User: The target is a rhodanese domain-containing protein from Actinomycetes: MREVPLDALIEAHPLGATVLDVREQQEYLSGHVPGAIHIPMGEVPARLQDVPHAQPLYVICASGGRSQVSAAQLEAAGYEAVSVQEGTKGWIARGQAVVTGGSPN

The starting binder is a nanobody: EVQLLESGGGLVQPGGSLRLSCAASGRTSGIINMAWFRQAPGKERELVSEITLRGSAFYADSVKGRFTISRDNSKNTLYLQMNSLKPEDTAVYYCNAEVYEALELYDYWGQGTLVTVSS

Backbone model:
């Protein structure tokens, strides 16, 4: 399972990076990386058809722990998934914009 | 506000076991995720394990296979079963709860419980 530093996502995001947020629904609703698709970690193995196709797929959670689990599962299923270190809390701490609510944007 | 109280720390020999508990009180209805962190002398606090409201868990590589996180939502209590303890597990262990209330997320922390693994 591959990890990337948060700076890698910050740099790739304006270029159209594809992000999968694996946090719980309430966490996603409270603020998420703009454009992030939401699938809670516990649902990822049963919802592979909903996982976006990208090379790489950036998998993010709150702090970088849960996303390691999901990225490993996705990699085993043939996705090019990377886990984002520091997570959404790091994204917010760096002053990056978030979207609230249930829509990616 | 949520208050977190850890218990179960102590001195144990290498290879031994301990079970940590963390009781949450106060406005607990909004708790979604709970976690154990630890801080060893001279090191930064690190995530040990995390469990979601629905029971999905993460474990740091250093503890995987030896530690088990669990929660009892009816008692608002978090547990950490620590088996096969090593000297490098010596640290103050902190309980964390993430609370969703009024469309905001809040983190609450306990005061910590000391675990010492020594011959």

Where does the nanobody sit?

Expert: It covers a largely helical patch of the target, including acidic Glu24, Glu27 and Glu43, basic Arg66 and Lys89, and uncharged Gln26, Ser30 and Met41. Numbering is sequential along each chain, without an antibody scheme. All structures and changes in binding described here are predictions, not measurements.

User: The first mutant combines N33E and Y100F. The binder's Asn33 hydrogen-bonds to target Glu27, and Tyr100 rests against target Gln26. What happens?

Expert: A large loss is predicted, with no reliable placement of the nanobody. A new carboxylate beside the target's Glu27 may be repelled, though the paired mutations leave the cause open.

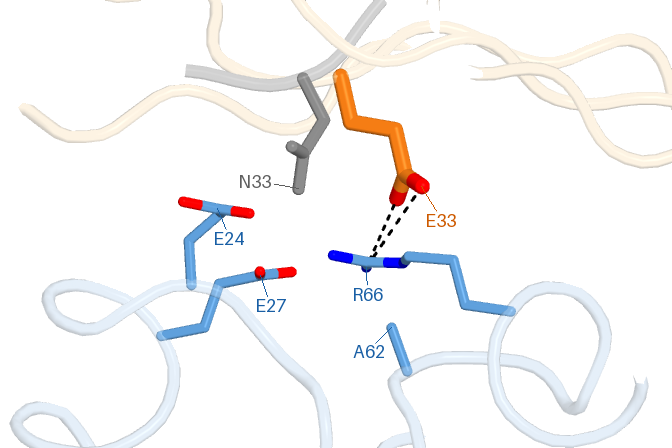
N33E near target Glu24, Glu27, Ala62 and Arg66, with the old side chain gray, the new one orange and the target's residues blue. Each close-up shows one of several predicted models, with close polar atoms joined by dashes; a bond that most other predictions lack is treated as absent in the text.

User: What about S56Q? Ser56, in CDR2, only grazes the target's Met41 and Gly42.

Expert: This is predicted to improve binding. Gln56 settles against both residues, probably because its longer side chain spans a gap that serine leaves. The mutant becomes the working design.

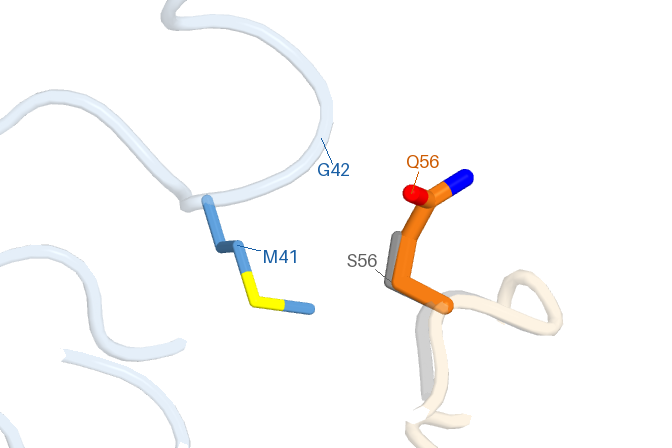
S56Q beside target Met41 and Gly42.

User: And N33K with A57S? Asn33 bonds to target Glu27, while Ala57 lies at the fringe of target Met41 and Val69.

Expert: The pair is predicted to be very damaging, and no dependable complex emerges. Lysine might seem to suit Glu27, but it is long and the target's Arg66 is also nearby. Crowding or repulsion could be responsible, and a contribution from Ser57 cannot be excluded.

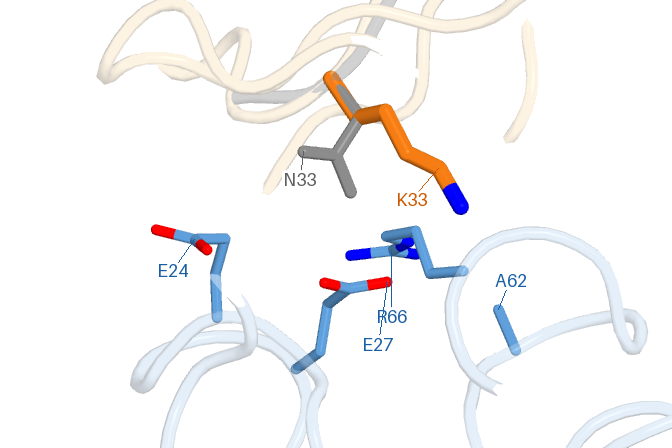
N33K laid onto the earlier pose, near target Glu24, Glu27, Ala62 and Arg66.

User: How do I32R and Y100N fare? Ile32, in CDR1, leans on target Gln26 and Glu27, and Tyr100, in CDR3, shares Gln26.

Expert: They are predicted to weaken binding greatly, leaving the binder's position uncertain. Both swap a largely nonpolar side chain for a polar one, which may undo the packing around the target's Gln26. Their effects cannot be separated here.

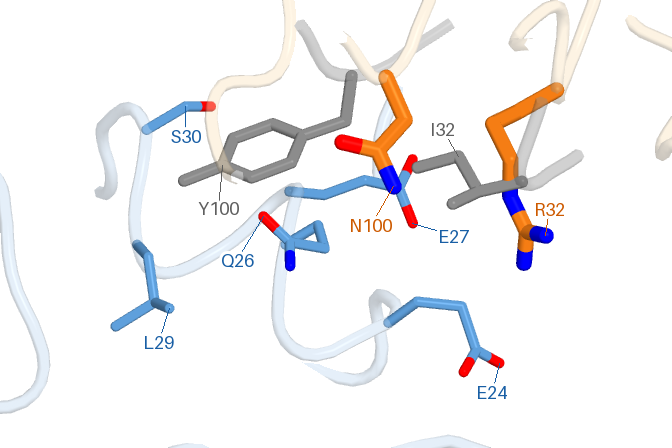
I32R and Y100N near target Glu24, Gln26, Glu27, Leu29 and Ser30.

User: Suppose N33E is made alone, replacing the amide that bonds to target Glu27.

Expert: The predicted loss is large, again without a credible binding arrangement, so this mutation is enough by itself. The likely reason is that it brings a longer, negative side chain close to the target's Glu24 and Glu27.

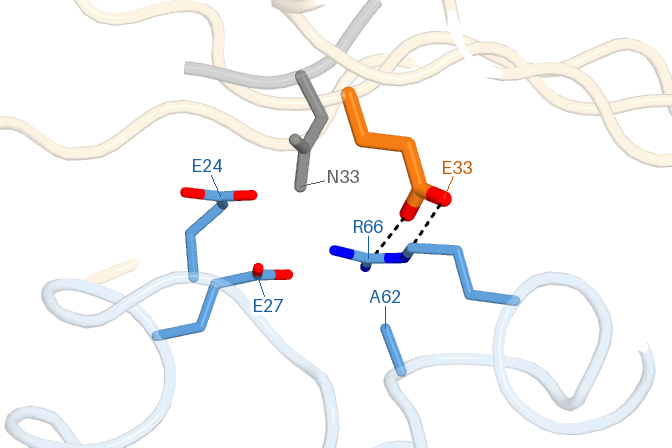
N33E among target Glu24, Glu27, Ala62 and Arg66.

User: The binder's Glu50, in CDR2, lies against target Arg66 and forms a salt bridge with it. What does E50Y do?

Expert: It is predicted to impair binding severely, and the complex is no longer well defined. Tyrosine can stack on arginine, but it cannot balance the charge, and its ring may not fit here.

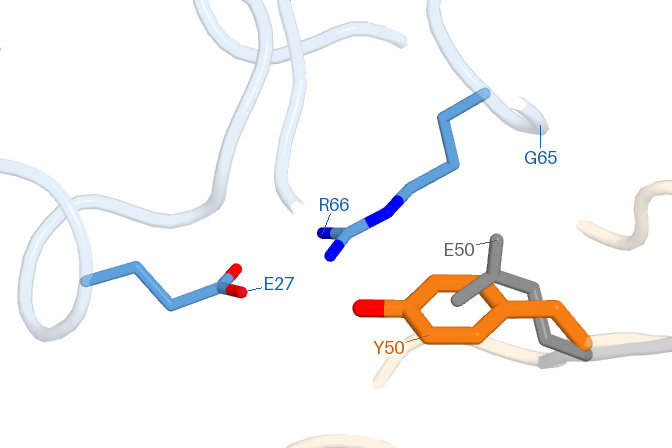
E50Y laid onto the earlier pose, near target Glu27, Gly65 and Arg66.

User: Glu98, in CDR3, forms a salt bridge with target Lys89 but also presses against the like-charged Glu27. What about E98I?

Expert: A large loss is predicted, with no trustworthy pose. Isoleucine removes the possible repulsion from the target's Glu27, but it gives up the pairing with Lys89, which appears to matter more.

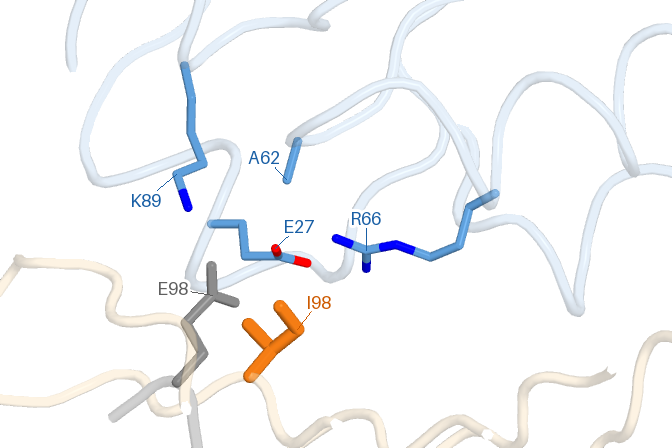
E98I near target Glu27, Ala62, Arg66 and Lys89.

User: What if N33E and Y100F are made with Gln56 present? They again alter the residues facing target Glu27 and Gln26.

Expert: The combination is still predicted to be highly damaging, and the nanobody finds no convincing placement. Since N33E does as much alone, this says little about phenylalanine at position 100.

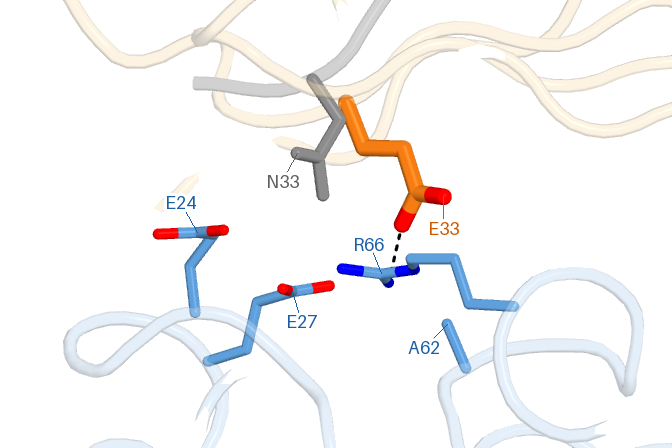
N33E with target Glu24, Glu27, Ala62 and Arg66.

User: Consider Y100L with L103G. Tyr100 touches target Gln26, and Leu103 just brushes target Ser30.

Expert: These are predicted to be tolerated, with essentially no change. Leu100 keeps the contact with Gln26, and Gly103 stays marginal to Ser30. Elsewhere, the binder's Ile32 reaches target Glu24, while Asn33 loses its hydrogen bond to Glu27. Neither the tyrosine ring nor the Leu103 side chain seems essential. The working design still carries only S56Q.

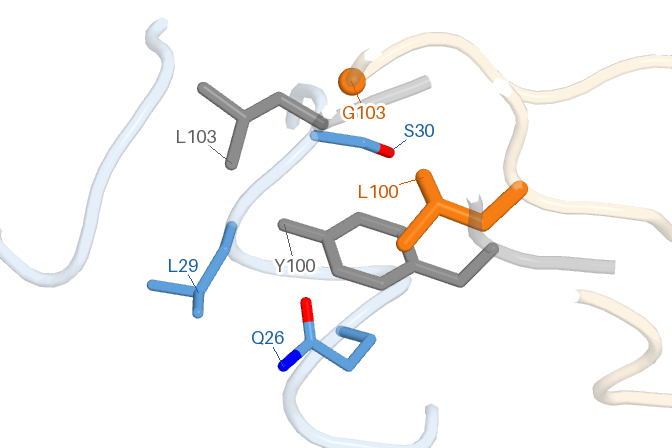
Y100L and L103G near target Gln26, Leu29 and Ser30.

User: And A57F with Y100H? Ala57 makes only glancing contact with target Met41 and Val69, and Tyr100 sits on target Gln26.

Expert: Here there is a predicted gain, and both mutations join Gln56 in the working design. His100 stays on Gln26, and Phe57, despite its size, still hardly meets Met41 and Val69. The binder's Ile32 adds contact with target Glu24, and Thr52 with target Arg66, while the Asn33 hydrogen bond disappears.

A small shift in seating may be involved, but the contacts do not clearly explain the gain, and neither mutation can claim it alone. The missing bond does suggest that the earlier Asn33 mutants suffer from what they introduce more than from what they remove.

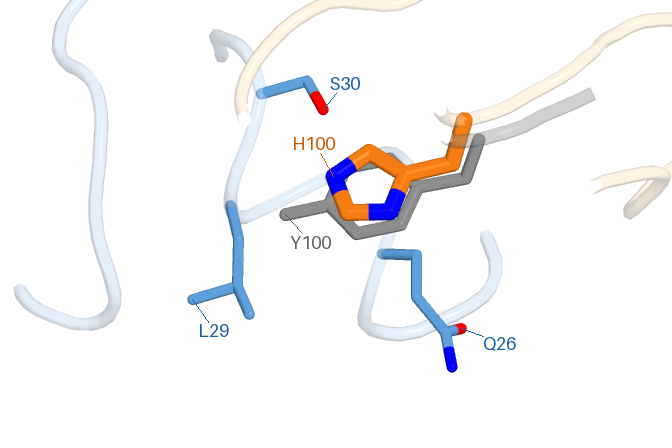
Y100H beside target Gln26, Leu29 and Ser30.

User: Glu50 now hydrogen-bonds to the backbone of target Arg66, in addition to its packing and salt bridge. How does E50N compare?

Expert: Binding is predicted to weaken sharply, with no reliable pose. Asparagine is polar, but shorter and neutral. With tyrosine also disfavored, the target's Arg66 seems to need a carboxylate that can reach it.

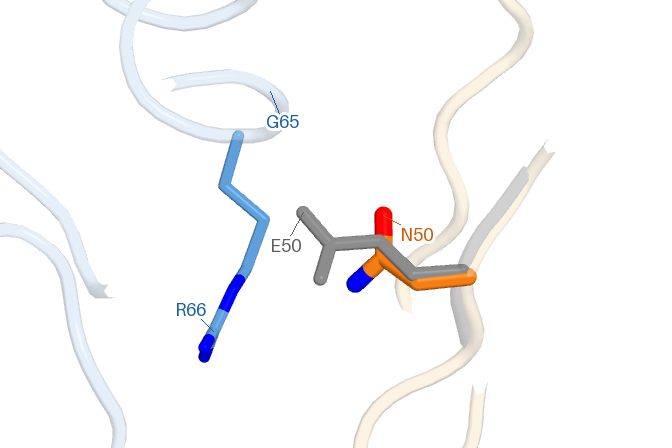
E50N laid onto the earlier pose, near target Gly65 and Arg66.

User: What does the reversion Q56S do? Gln56 lies against target Met41 and Gly42.

Expert: It is predicted to be tolerated, leaving binding about level. Ser56 rests on Met41 but no longer on Gly42. Glutamine's earlier advantage may therefore depend on its surroundings, which now include Phe57. The working design keeps Gln56.

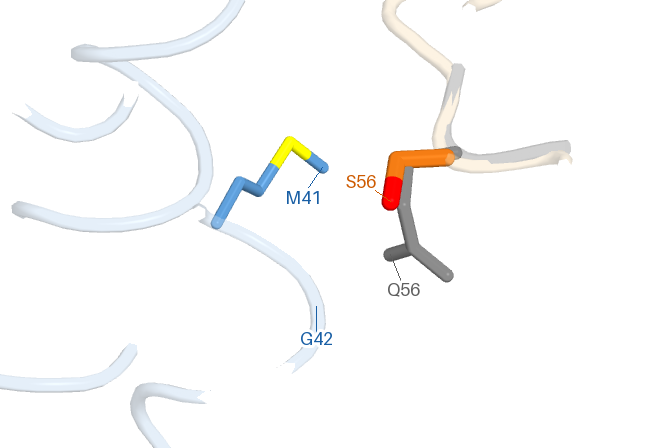
Q56S beside target Met41 and Gly42.

User: Take H100Q with L105Y, both in CDR3. His100 contacts target Gln26, and Leu105 nestles against target Glu27 and Ser30.

Expert: Together they give a large predicted loss, and the binder's placement becomes uncertain. Tyrosine may be too bulky for the leucine's space, or glutamine may cover the target's Gln26 poorly. This mutant cannot distinguish the two.

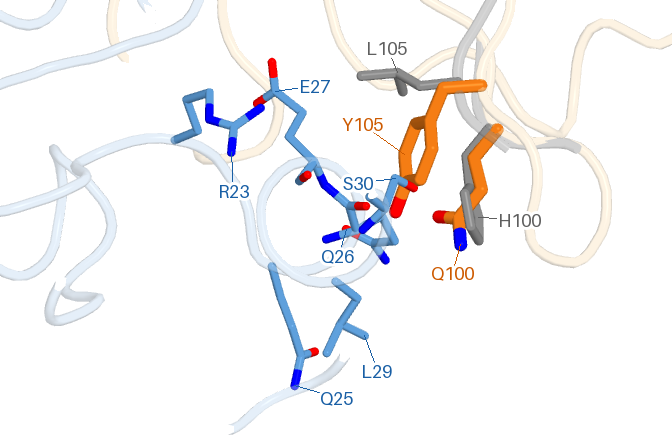
H100Q and L105Y laid onto the earlier pose, near target Arg23, Gln26, Glu27 and Ser30.

User: What about I32R by itself? Ile32 now fits against target Glu24, Gln26 and Glu27.

Expert: It is predicted to be severely damaging, with no credible complex. The acidic neighbors make arginine look attractive, yet the site seems to favor a compact, branched group lying along their side chains. This mutation could also account for the earlier result with Y100N.

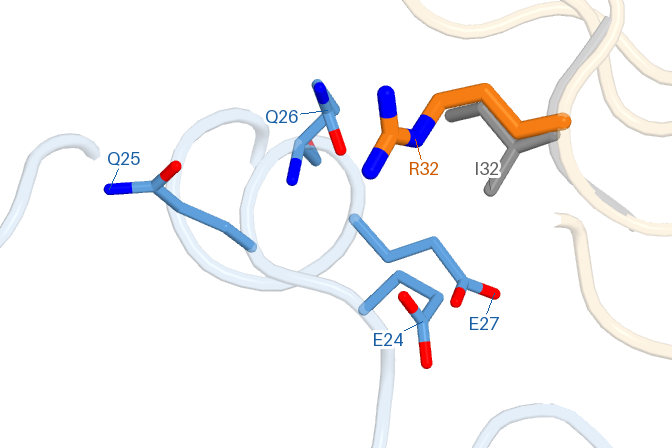
I32R laid onto the earlier pose, near target Glu24, Gln25, Gln26 and Glu27.

User: How does E98H fare? Glu98 still pairs with target Lys89 and sits close to target Glu27.

Expert: The predicted loss is large, although this mutant does have a defined pose. His98 hydrogen-bonds to Glu27 and lies against both Glu27 and Lys89, but the salt bridge is gone. As with isoleucine, relieving the like-charge contact apparently cannot repay losing the negative charge beside the target's Lys89.

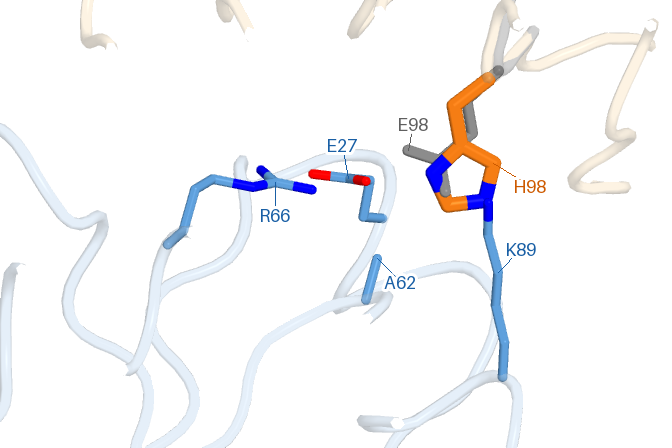
E98H near target Glu27, Ala62, Arg66 and Lys89.

User: And I32R with F58W? Ile32 contacts target Glu24, Gln26 and Glu27, while Phe58, in CDR2, covers target Gly65 and Gln68.

Expert: The pair is predicted to impair binding greatly, and no dependable pose results. I32R alone has that effect, so whether tryptophan suits position 58 remains open.

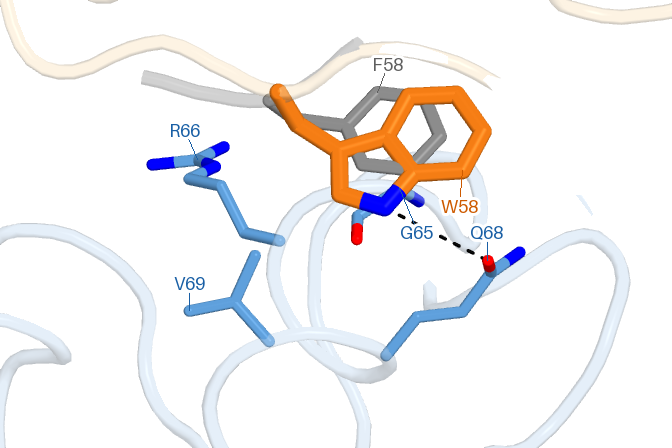
F58W near target Gly65, Arg66, Gln68 and Val69.

User: The binder's Asp107, in CDR3, also forms a salt bridge with target Lys89. What follows from D107W?

Expert: A large loss is predicted, without a settled binding arrangement. Tryptophan removes the charge and adds considerable bulk, and either could hurt. Together with the Glu98 mutants, this suggests that Lys89 is best met by both acidic residues.

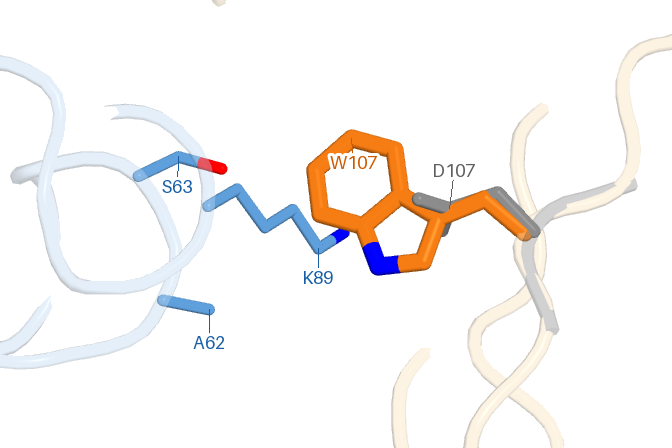
D107W laid onto the earlier pose, near target Ala62, Ser63 and Lys89.

User: What does H100R do to the residue resting on target Gln26?

Expert: It is predicted to weaken binding, though less drastically than the other losses. Arg100 still lies on the target's Gln26 and hydrogen-bonds to its backbone and side chain, as well as to Ser30. Those contacts do not explain the loss. Possibly, immobilizing a long, charged side chain and stripping away its water costs more than the bonds return.

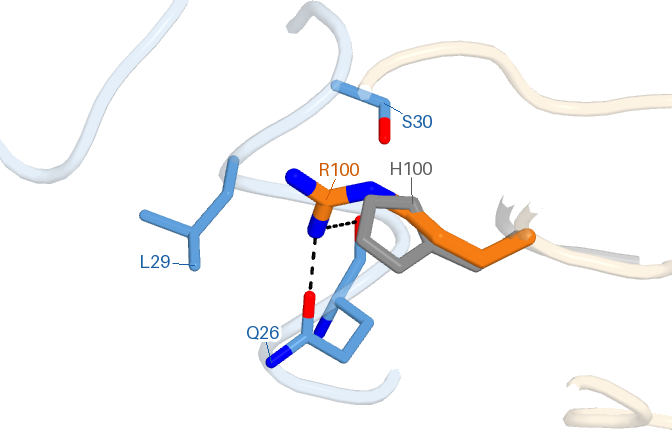
H100R near target Gln26, Leu29 and Ser30.

User: What about I32N with T52R? Ile32 lies along target Glu24, Gln26 and Glu27, and Thr52, in CDR2, touches target Glu24 and Arg66.

Expert: They are predicted to be very damaging, leaving no reliable pose. Asparagine gives up isoleucine's nonpolar surface, and arginine brings bulk and positive charge next to the target's Arg66. Either or both could be responsible.

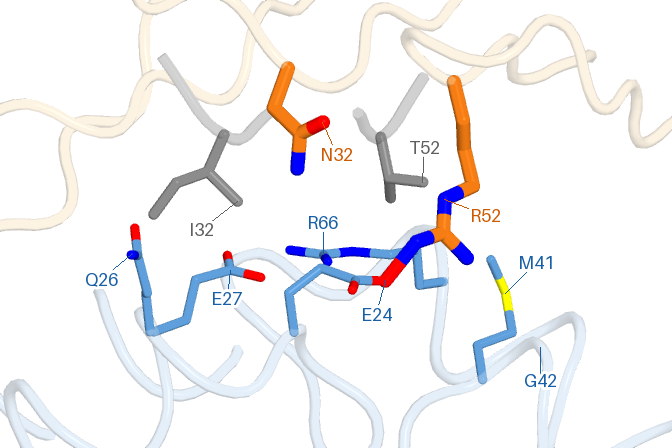
I32N and T52R near target Glu24, Gln26, Glu27, Met41 and Arg66.

User: Which design comes out best overall?

Expert: The working design with S56Q, A57F and Y100H is predicted to bind better than the start, and its interface is modelled with confidence. Its sequence is: EVQLLESGGGLVQPGGSLRLSCAASGRTSGIINMAWFRQAPGKERELVSEITLRGQFFYADSVKGRFTISRDNSKNTLYLQMNSLKPEDTAVYYCNAEVHEALELYDYWGQGTLVTVSS

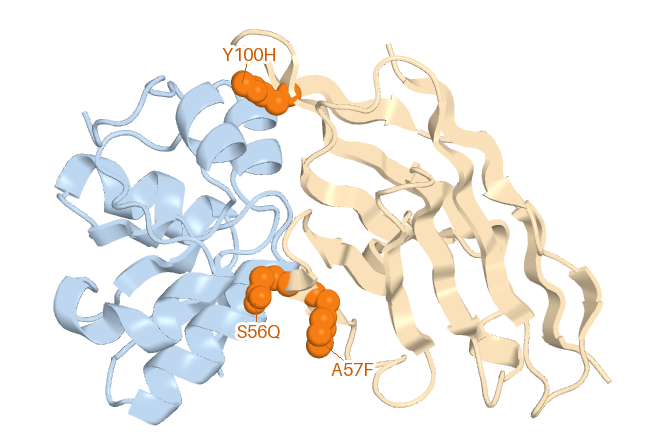
The final complex, with the target pale blue, the binder pale orange and the side chains that differ from the start as orange spheres.

User: What does this target want from a binder?

Expert: The predictions favor acidic partners for its basic residues: the binder's Glu50 for target Arg66, and Glu98 and Asp107 for target Lys89. Every replacement tried at these positions brings a large predicted loss. The binder's Arg54 forms salt bridges with target Glu24 and Glu43, though no mutant tests it.

Around target Glu24, Gln26 and Glu27, the predictions favor compact, nonpolar Ile32 and small, neutral Asn33. Thr52, Phe58 and Leu105 add packing, but they are changed only in pairs, so their individual needs are uncertain. There is more latitude at position 56, where glutamine or serine serves once Phe57 and His100 are present, and at position 100, where tyrosine, histidine and leucine all appear in well-tolerated designs.

The changes to avoid are removing those acidic side chains, putting arginine at 32 or 100, and putting glutamate, or probably lysine, at 33. On this surface, a nearby opposite charge or an extra hydrogen bond is not enough to bring a predicted gain.